Our target is the melibiose operon regulatory protein from Eubacteriales, possibly just one domain of it: MSKSYFLRLFRRYMGTTPYNYLVNFRITQAKELLVLTDHSVSEIAQKVGFGDASNFSTRFAKATGQSPLQYRKSALKPVEGAR

Our starting binder is this nanobody: QVQLQESGGGLVQAGGSLRLSCAASGRIDSSYIIGWFRKAPGKEREFVAAIRLSDDKTYYADSVKGRFAFSRDNAKNTVYLQMNSLKPEDTAVYYCVAANFPPPGSSLPGPLVYWGQGTQVTVSS

Co-folded model of the target and the binder:
Amino acid sequence: MSKSYFLRLFRRYMGTTPYNYLVNFRITQAKELLVLTDHSVSEIAQKVGFGDASNFSTRFAKATGQSPLQYRKSALKPVEGAR
Amino acid sequence: QVQLQESGGGLVQAGGSLRLSCAASGRIDSSYIIGWFRKAPGKEREFVAAIRLSDDKTYYADSVKGRFAFSRDNAKNTVYLQMNSLKPEDTAVYYCVAANFPPPGSSLPGPLVYWGQGTQVTVSS
């Protein structure tokens, strides 16, 4: 099976490329770590498999509309408002 | 709608132990992560520990690793945080948190996060 055929088949059935699927999975893992740990943005980038914090931050903002630090701050706010 | 009730706080001497409880009223299923944050006077709220209910994966802040441990009572819909070898710097109000994260690829905004009222832990030297 050629790489081109595999990529077309993957896109047809999964609705995205393998690379974008991996990026989305890594972004999902990063959301959890941003909320549930005190790890730095750089540490999280490494843990979820991005090459550097700059690339991670760019991809995270593209996927979520927020920087990693903005996400961490907003996600910690209580459902019923601030304390 | 989820409501959380913490208990098990109190006054203990350094080196002692406490077990915090977080009881959920309302529907908590395996899609939730249950965690603990603490707030000490003059400090920002900080992460302590969390457990993902789908696979029991746990996360601990470096400052508590090896001293704090989760357990669960499935019959009572309750998670516990066993806190051993307590230090004065562990003194804080401890808050239970329940978070529901959207699945991968979801366009939904961030997690739904519910907070408890807090329980005071005081560690004297």
């Amino acid at each position: 099976m050629s790489k081109s055929y595999f990529l077309r088949l993957f896109r047809r059935y999964m609705g995205t490329t393998p690379y974008n699927y991996l990026v989305n999975f890594r972004i999902t893992q990063a959301k959890e770590l941003l909320v549930l740990t005190d790890h730095s943005v750089s540490e999280i980038a490494q843990k979820v498999g991005f090459g550097d914090a700059s690339n991670f931050s760019t991809r995270f903002a593209k996927a979520t509309g927020q920087s990693p630090l903005q996400y961490r701050k907003s996600a910690l706010k209580p459902v019923e408002g601030a304390r | 709608q989820v409501q959380l009730q913490e208990s098990g706080g109190g006054l203990v001497q350094a080196g002692g132990s406490l077990r915090l409880s977080c009881a959920a009223s309302g529907r908590i299923d395996s899609s939730y992560i249950i965690g603990w944050f603490r707030k000490a006077p003059g400090k920002e709220r900080e992460f302590v520990a969390a457990i993902r209910l789908s696979d029991d994966k746990t996360y601990y802040a470096d400052s508590v690793k090896g001293r704090f441990a989760f357990s669960r009572d499935n019959a009572k819909n309750t998670v516990y945080l066993q806190m051993n070898s307590l230090k004065p710097e562990d003194t804080a109000v401890y808050y239970c948190v329940a978070a529901n994260f959207p699945p991968p690829g979801s366009s939904l905004p961030g997690p739904l996060v519910y907070w408890g009222q807090g329980t005071q832990v005081t560690v004297s030297s």

The site centres on a helical stretch of the target, where E32 sits beside the hydrophobic L33, V35 and L36, and extends to a loop carrying A75 and L76. The nanobody meets it with both CDR and framework residues. We number each chain sequentially, without an antibody scheme. Every structure and outcome here is computed, with no experimental confirmation. Each mutant is built on the baseline, our best design so far, and compared with it.

We begin in CDR1. Once I33W is in the sequence, predicted affinity is higher. Tryptophan lies against target E32 and L36, just as isoleucine does, so its broader ring probably covers the same patch more fully. Binder F101 also reaches target L36, although binder V113 loses a backbone hydrogen bond to target V79. This becomes the baseline.

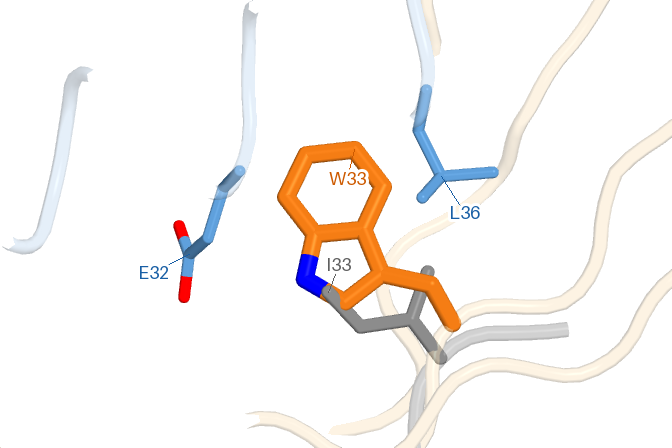
I33W beside target E32 and L36, with the old side chain gray, the new one orange and target residues blue. Throughout, dashed lines are the polar contacts of just the one model drawn; the text goes by what most predictions agree on, which may be fewer bonds.

In CDR3 we try P103F, P104G and V113Q together; binding rises sharply, per the model. Where proline has no stable contact, F103 rests on target Y21, N24 and F25. G104 trades proline's packing on target T28 for backbone hydrogen bonds to T28 and K31. Q113 replaces a glancing valine and hydrogen-bonds to the backbone of target A75 and K77. Elsewhere, binder W33 gains a hydrogen bond to target E32 as binder R52 loses its salt bridge there, and binder R45 engages target K77 and V79. We cannot divide the credit, and all three mutations go forward.

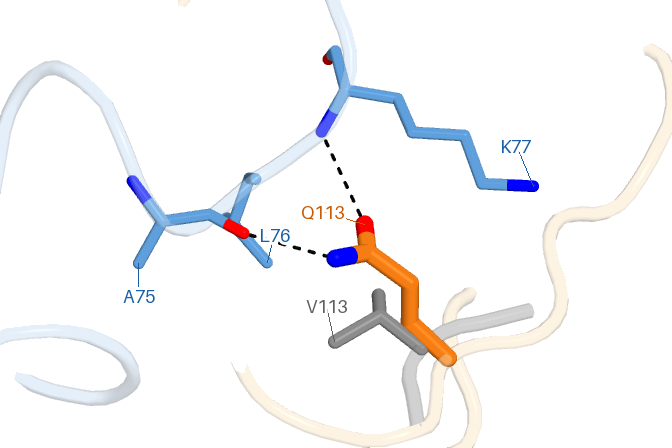
V113Q with target A75, L76 and K77, the old binder overlaid on the new pose.

Our model estimates that F101W greatly diminishes binding. The baseline's CDR3 phenylalanine nestles among target K31, E32, V35 and L36, while the mutant cannot be placed reliably. Perhaps that space is too snug for a second ring. We keep F101.

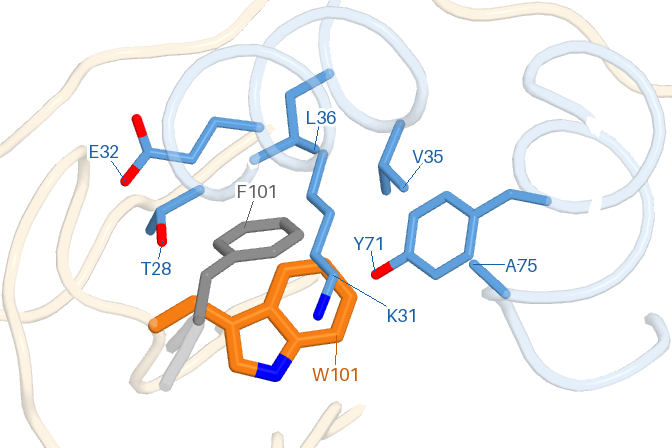
F101W overlaid on the baseline pose, near target K31, E32, V35 and L36.

With Y59K, S106E and G110P in the sequence, expected affinity is far lower. In the baseline, Y59 of CDR2 lies against target L33, T37 and H39, while S106 and G110 of CDR3 only graze the target. The mutant has no trustworthy pose. Removing an aromatic ring, adding charges or stiffening the loop could each be responsible, and we keep none of them.

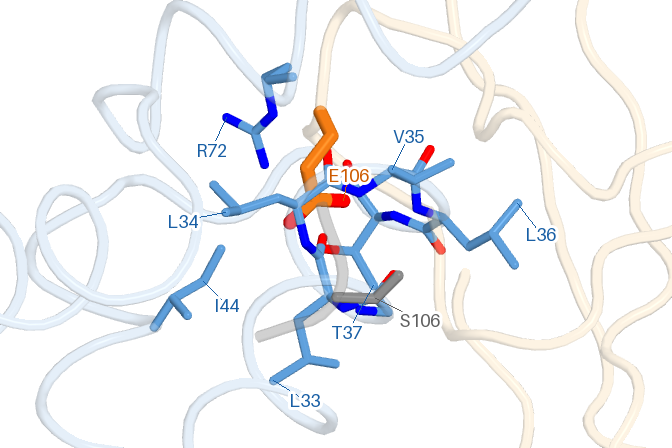
S106E overlaid on the baseline pose, with target residues including E32, L33 and L36.

Next come G104D, S106G and Q113F; modelled binding drops steeply, and the pose moves. D104 has no lasting contact where glycine bonds to target T28 and K31, and G106 only brushes the surface. F113 leans on target V35, giving up glutamine's bonds to the target loop. Losing polar anchors at both ends of the site plausibly explains the drop. The baseline stands.

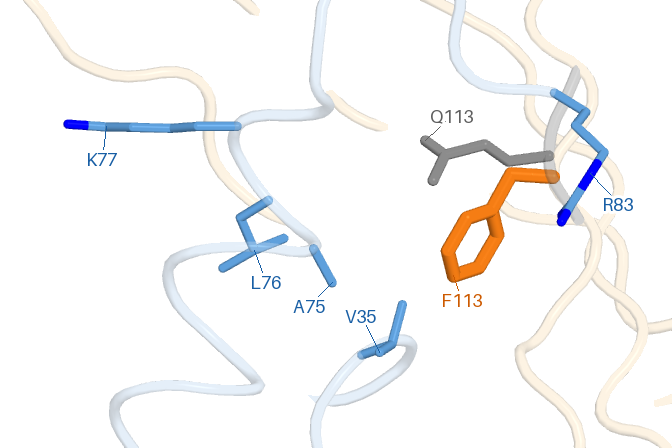
Q113F with target V35, A75, L76 and K77.

Back in CDR1, the model estimates that W33V weakens binding considerably. Valine still touches target E32 and L36, but it is small and cannot supply tryptophan's hydrogen bond to E32. The salt bridge from binder R52 returns, apparently without making up the difference. Tryptophan stays.

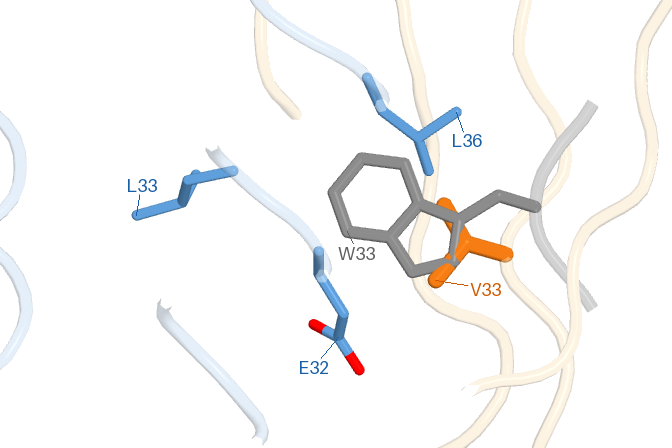
W33V with target E32, L33 and L36.

Once W33I restores the original residue, predicted affinity is much lower. Again the packing partners remain, the hydrogen bond to target E32 goes, and the salt bridge reappears. Binder R45 also lets go of target K77 and V79. This single reversal shows that the baseline's predicted advantage depends heavily on W33, so we retain it.

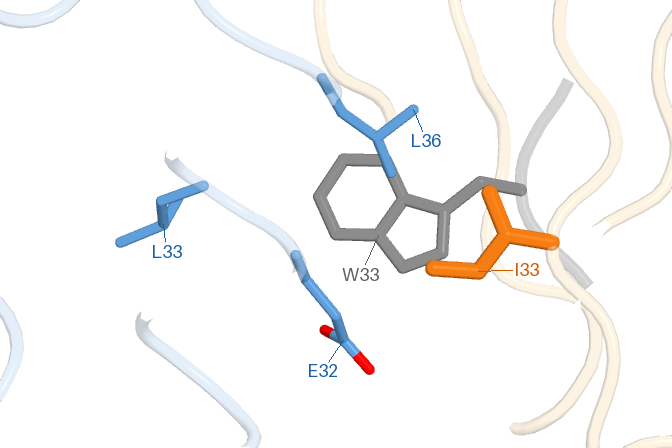
W33I with target E32, L33 and L36.

We try G110L in CDR3; binding falls a long way, per the model. Glycine skims target Y71 and A75, whereas leucine settles against A75. That added contact does not explain the loss. One possibility is that the loop needs a backbone shape that glycine adopts more easily. We keep G110.

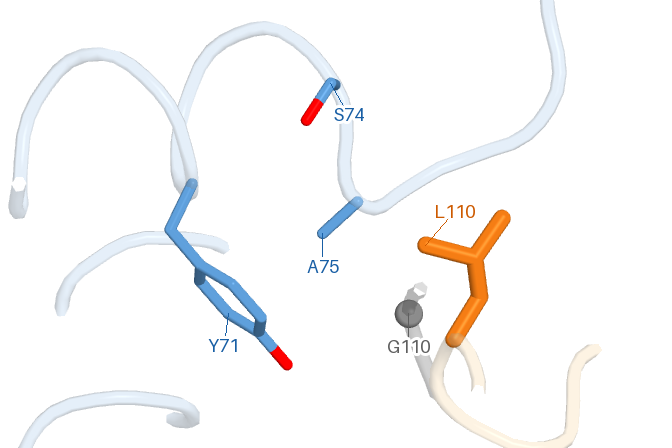
G110L with target Y71, S74 and A75.

Our model estimates that W33N cuts binding severely, leaving no dependable pose. Asparagine can donate a hydrogen bond, but offers little surface to target L36. Taken with valine and isoleucine, this suggests the position needs a large ring as well as a donor for target E32. The baseline is unchanged.

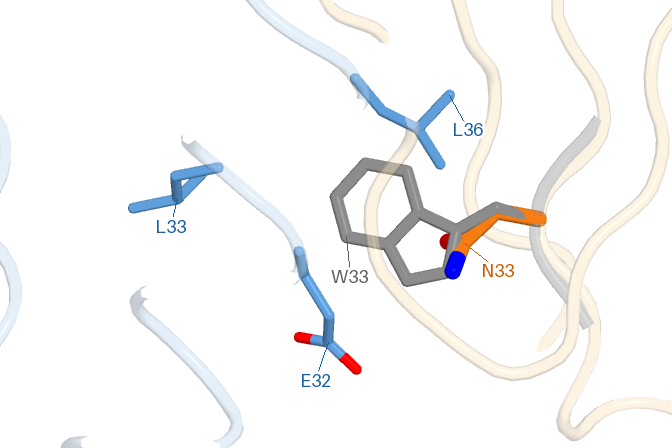
W33N overlaid on the baseline pose, near target E32, L33 and L36.

With Y59I in CDR2, expected affinity is far lower, and the binder's placement becomes uncertain. Tyrosine spans target L33, T37 and H39, and a shorter, branched side chain probably cannot cover that surface, hydrophobic though it is. We stay with tyrosine.

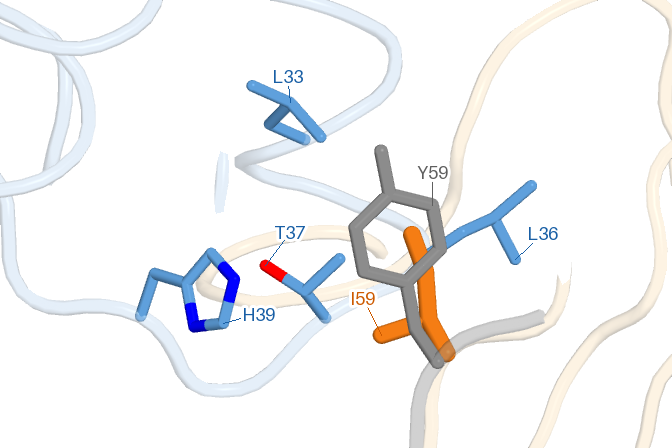
Y59I overlaid on the baseline pose, near target L33, T37 and H39.

Now F103Y in CDR3; binding holds about steady, per the model. The ring keeps its place on target Y21, N24 and F25, and tyrosine adds a hydrogen bond to the backbone of Y21. That bond may only repay the cost of taking the hydroxyl away from water. F103 remains in the baseline.

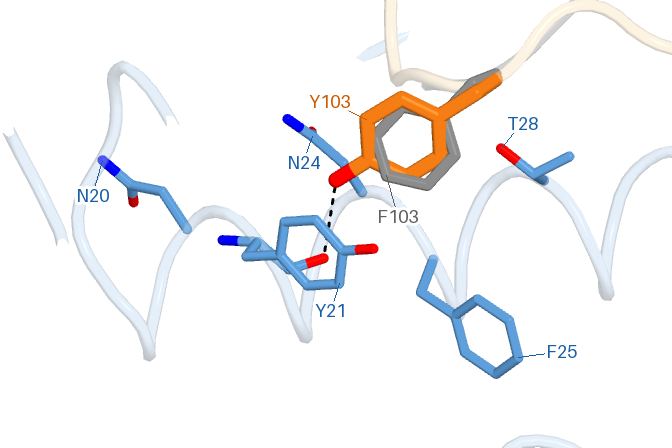
F103Y with target Y21, N24 and F25.

The model estimates that G105Q, S106E and Q113V together reduce binding greatly. Positions 105 and 106 make only light contact before and after. Valine at 113 has no amide for the backbone of target A75 and K77, and binder R45 and Y95 lose their contacts with the target too. A loosened hold on that loop is a likely contributor, though the mutations are not separated. None is kept.

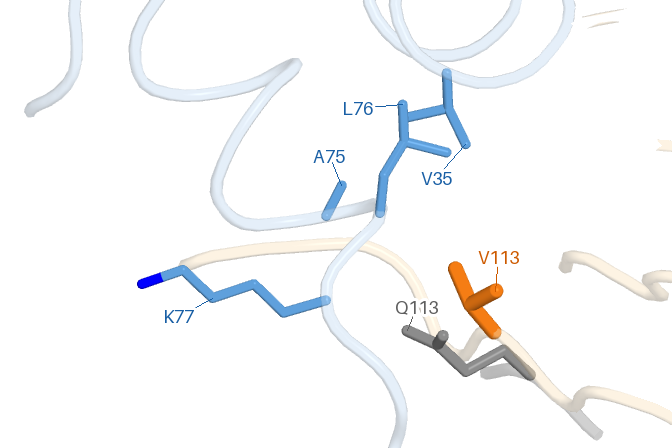
Q113V with target V35, A75, L76 and K77.

Once Y59V, G104S and Q113M are in the sequence, predicted affinity is much lower, with no credible pose to inspect. This mutant alters three contact points at once: the ring on target L33, the glycine bonded to target T28 and K31, and the amide at the target loop. Any of them could matter, and the baseline stands.

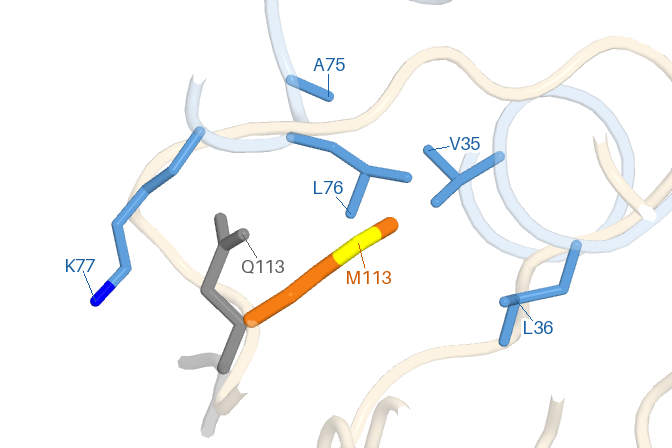
Q113M overlaid on the baseline pose, near target A75, L76 and K77.

We try Y59F; modelled binding drops, this time moderately. Phenylalanine preserves the contacts with target L33, T37 and H39, while binder R45 shifts from target K77 and V79 to P78. The local contacts do not reveal why the hydroxyl helps. Still, the milder loss than with isoleucine suggests the ring does much of the work. We keep Y59.

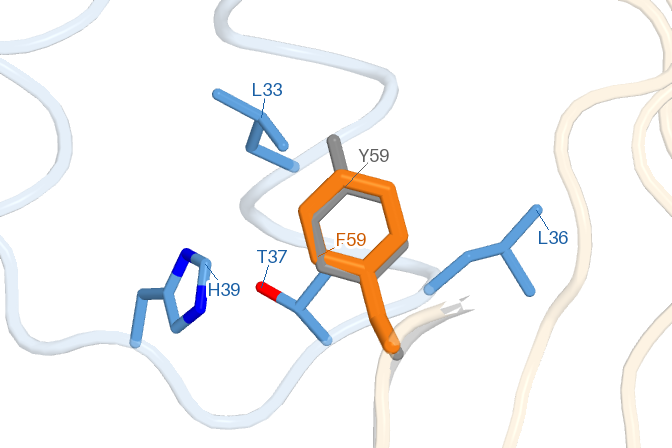
Y59F with target L33, T37 and H39.

Our model estimates that A99M, in CDR3, boosts binding. Alanine hardly reaches target L36, while methionine presses against it, probably filling a gap with its long, flexible, nonpolar side chain. Binder P102 and G104 gain backbone hydrogen bonds to target K31 and N24 respectively, although binder F37 and F47 each give up a contact. This is our new baseline.

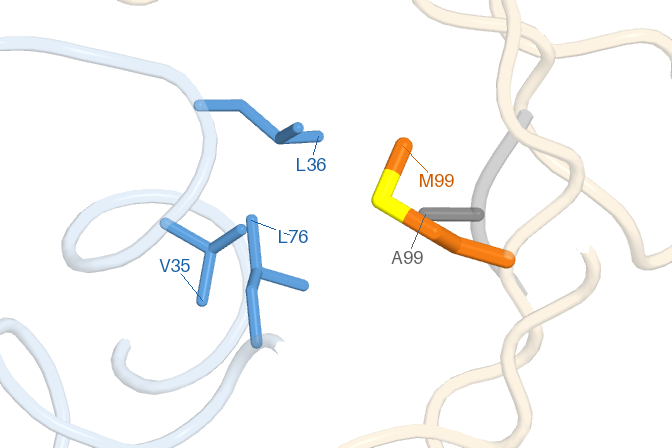
A99M with target V35, L36 and L76.

With F101S in the sequence, expected affinity is far lower, and no reliable pose emerges. Serine is too small and polar to replace a ring lying among target K31, E32, V35 and L36. Since tryptophan also fares badly, the space seems to suit phenylalanine's size and shape. F101 stays.

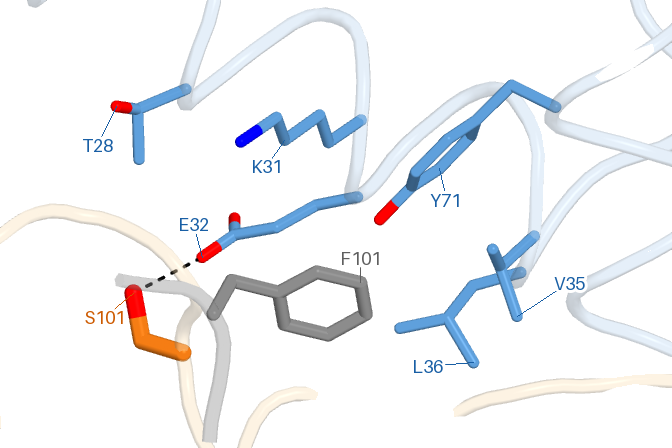
F101S overlaid on the baseline pose, near target K31, E32, V35 and L36.

We try M99I, G104D and Q113F; binding drops sharply, per the model, and the binder shifts. I99 scarcely meets target L36, D104 loses glycine's bonds to target N24, T28 and K31, and F113 swaps hydrogen bonds for packing on target V35 and A75. Both mutants pairing G104D with Q113F change pose, which casts suspicion on that pair without singling out either. We keep the baseline.

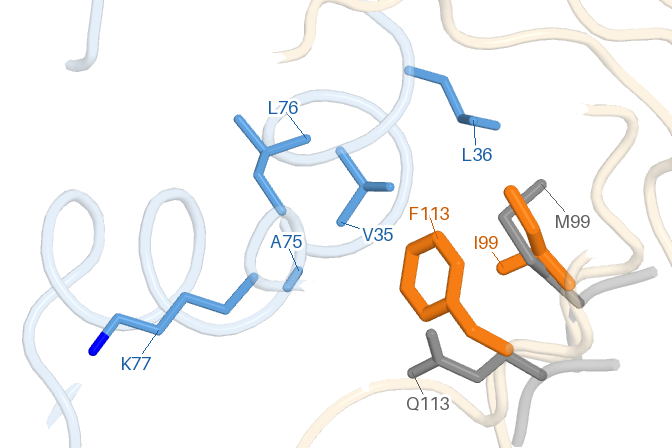
Q113F and M99I with target V35, L36, A75, L76 and K77.

That leaves the best design, carrying I33W, A99M, P103F, P104G and V113Q. It has a confidently modelled interface and is predicted to bind far better than the start: QVQLQESGGGLVQAGGSLRLSCAASGRIDSSYWIGWFRKAPGKEREFVAAIRLSDDKTYYADSVKGRFAFSRDNAKNTVYLQMNSLKPEDTAVYYCVAMNFPFGGSSLPGPLQYWGQGTQVTVSS

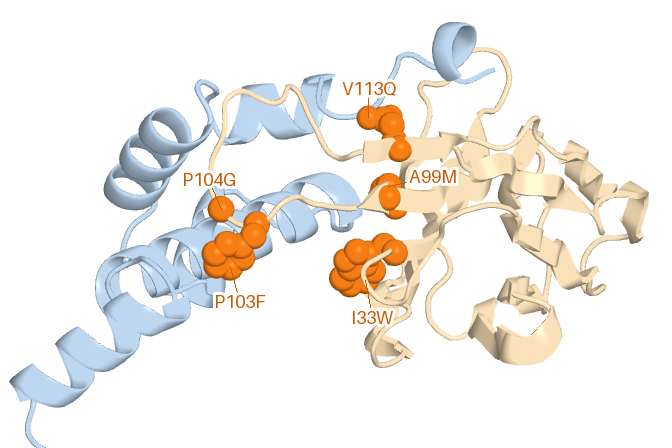
The final complex, with the target pale blue, the binder pale orange and side chains that differ from the start as orange spheres.

So what does this target want? The predictions favor a close hydrophobic fit around its L36, with binder tryptophan at 33, methionine at 99 and phenylalanine at 101, backed by framework F47. The tryptophan also supplies a hydrogen bond to target E32. On either side they favor rings: tyrosine at binder position 59 against target L33 and T37, and phenylalanine or tyrosine at 103 against target Y21, N24 and F25. Glycine at 104 and glutamine at 113 provide the polar anchors, to the target's helix and loop respectively, though neither is tested alone.

The predictions argue against shrinking binder residue 33, moving to a much larger or smaller side chain at 101, removing the ring or hydroxyl at 59, and putting bulk at G110. Combinations that replace G104 or Q113 also fare poorly. An extra contact alone is no guarantee of better predicted binding; the favored side chains fit their patch while leaving the rest of the interface largely in place.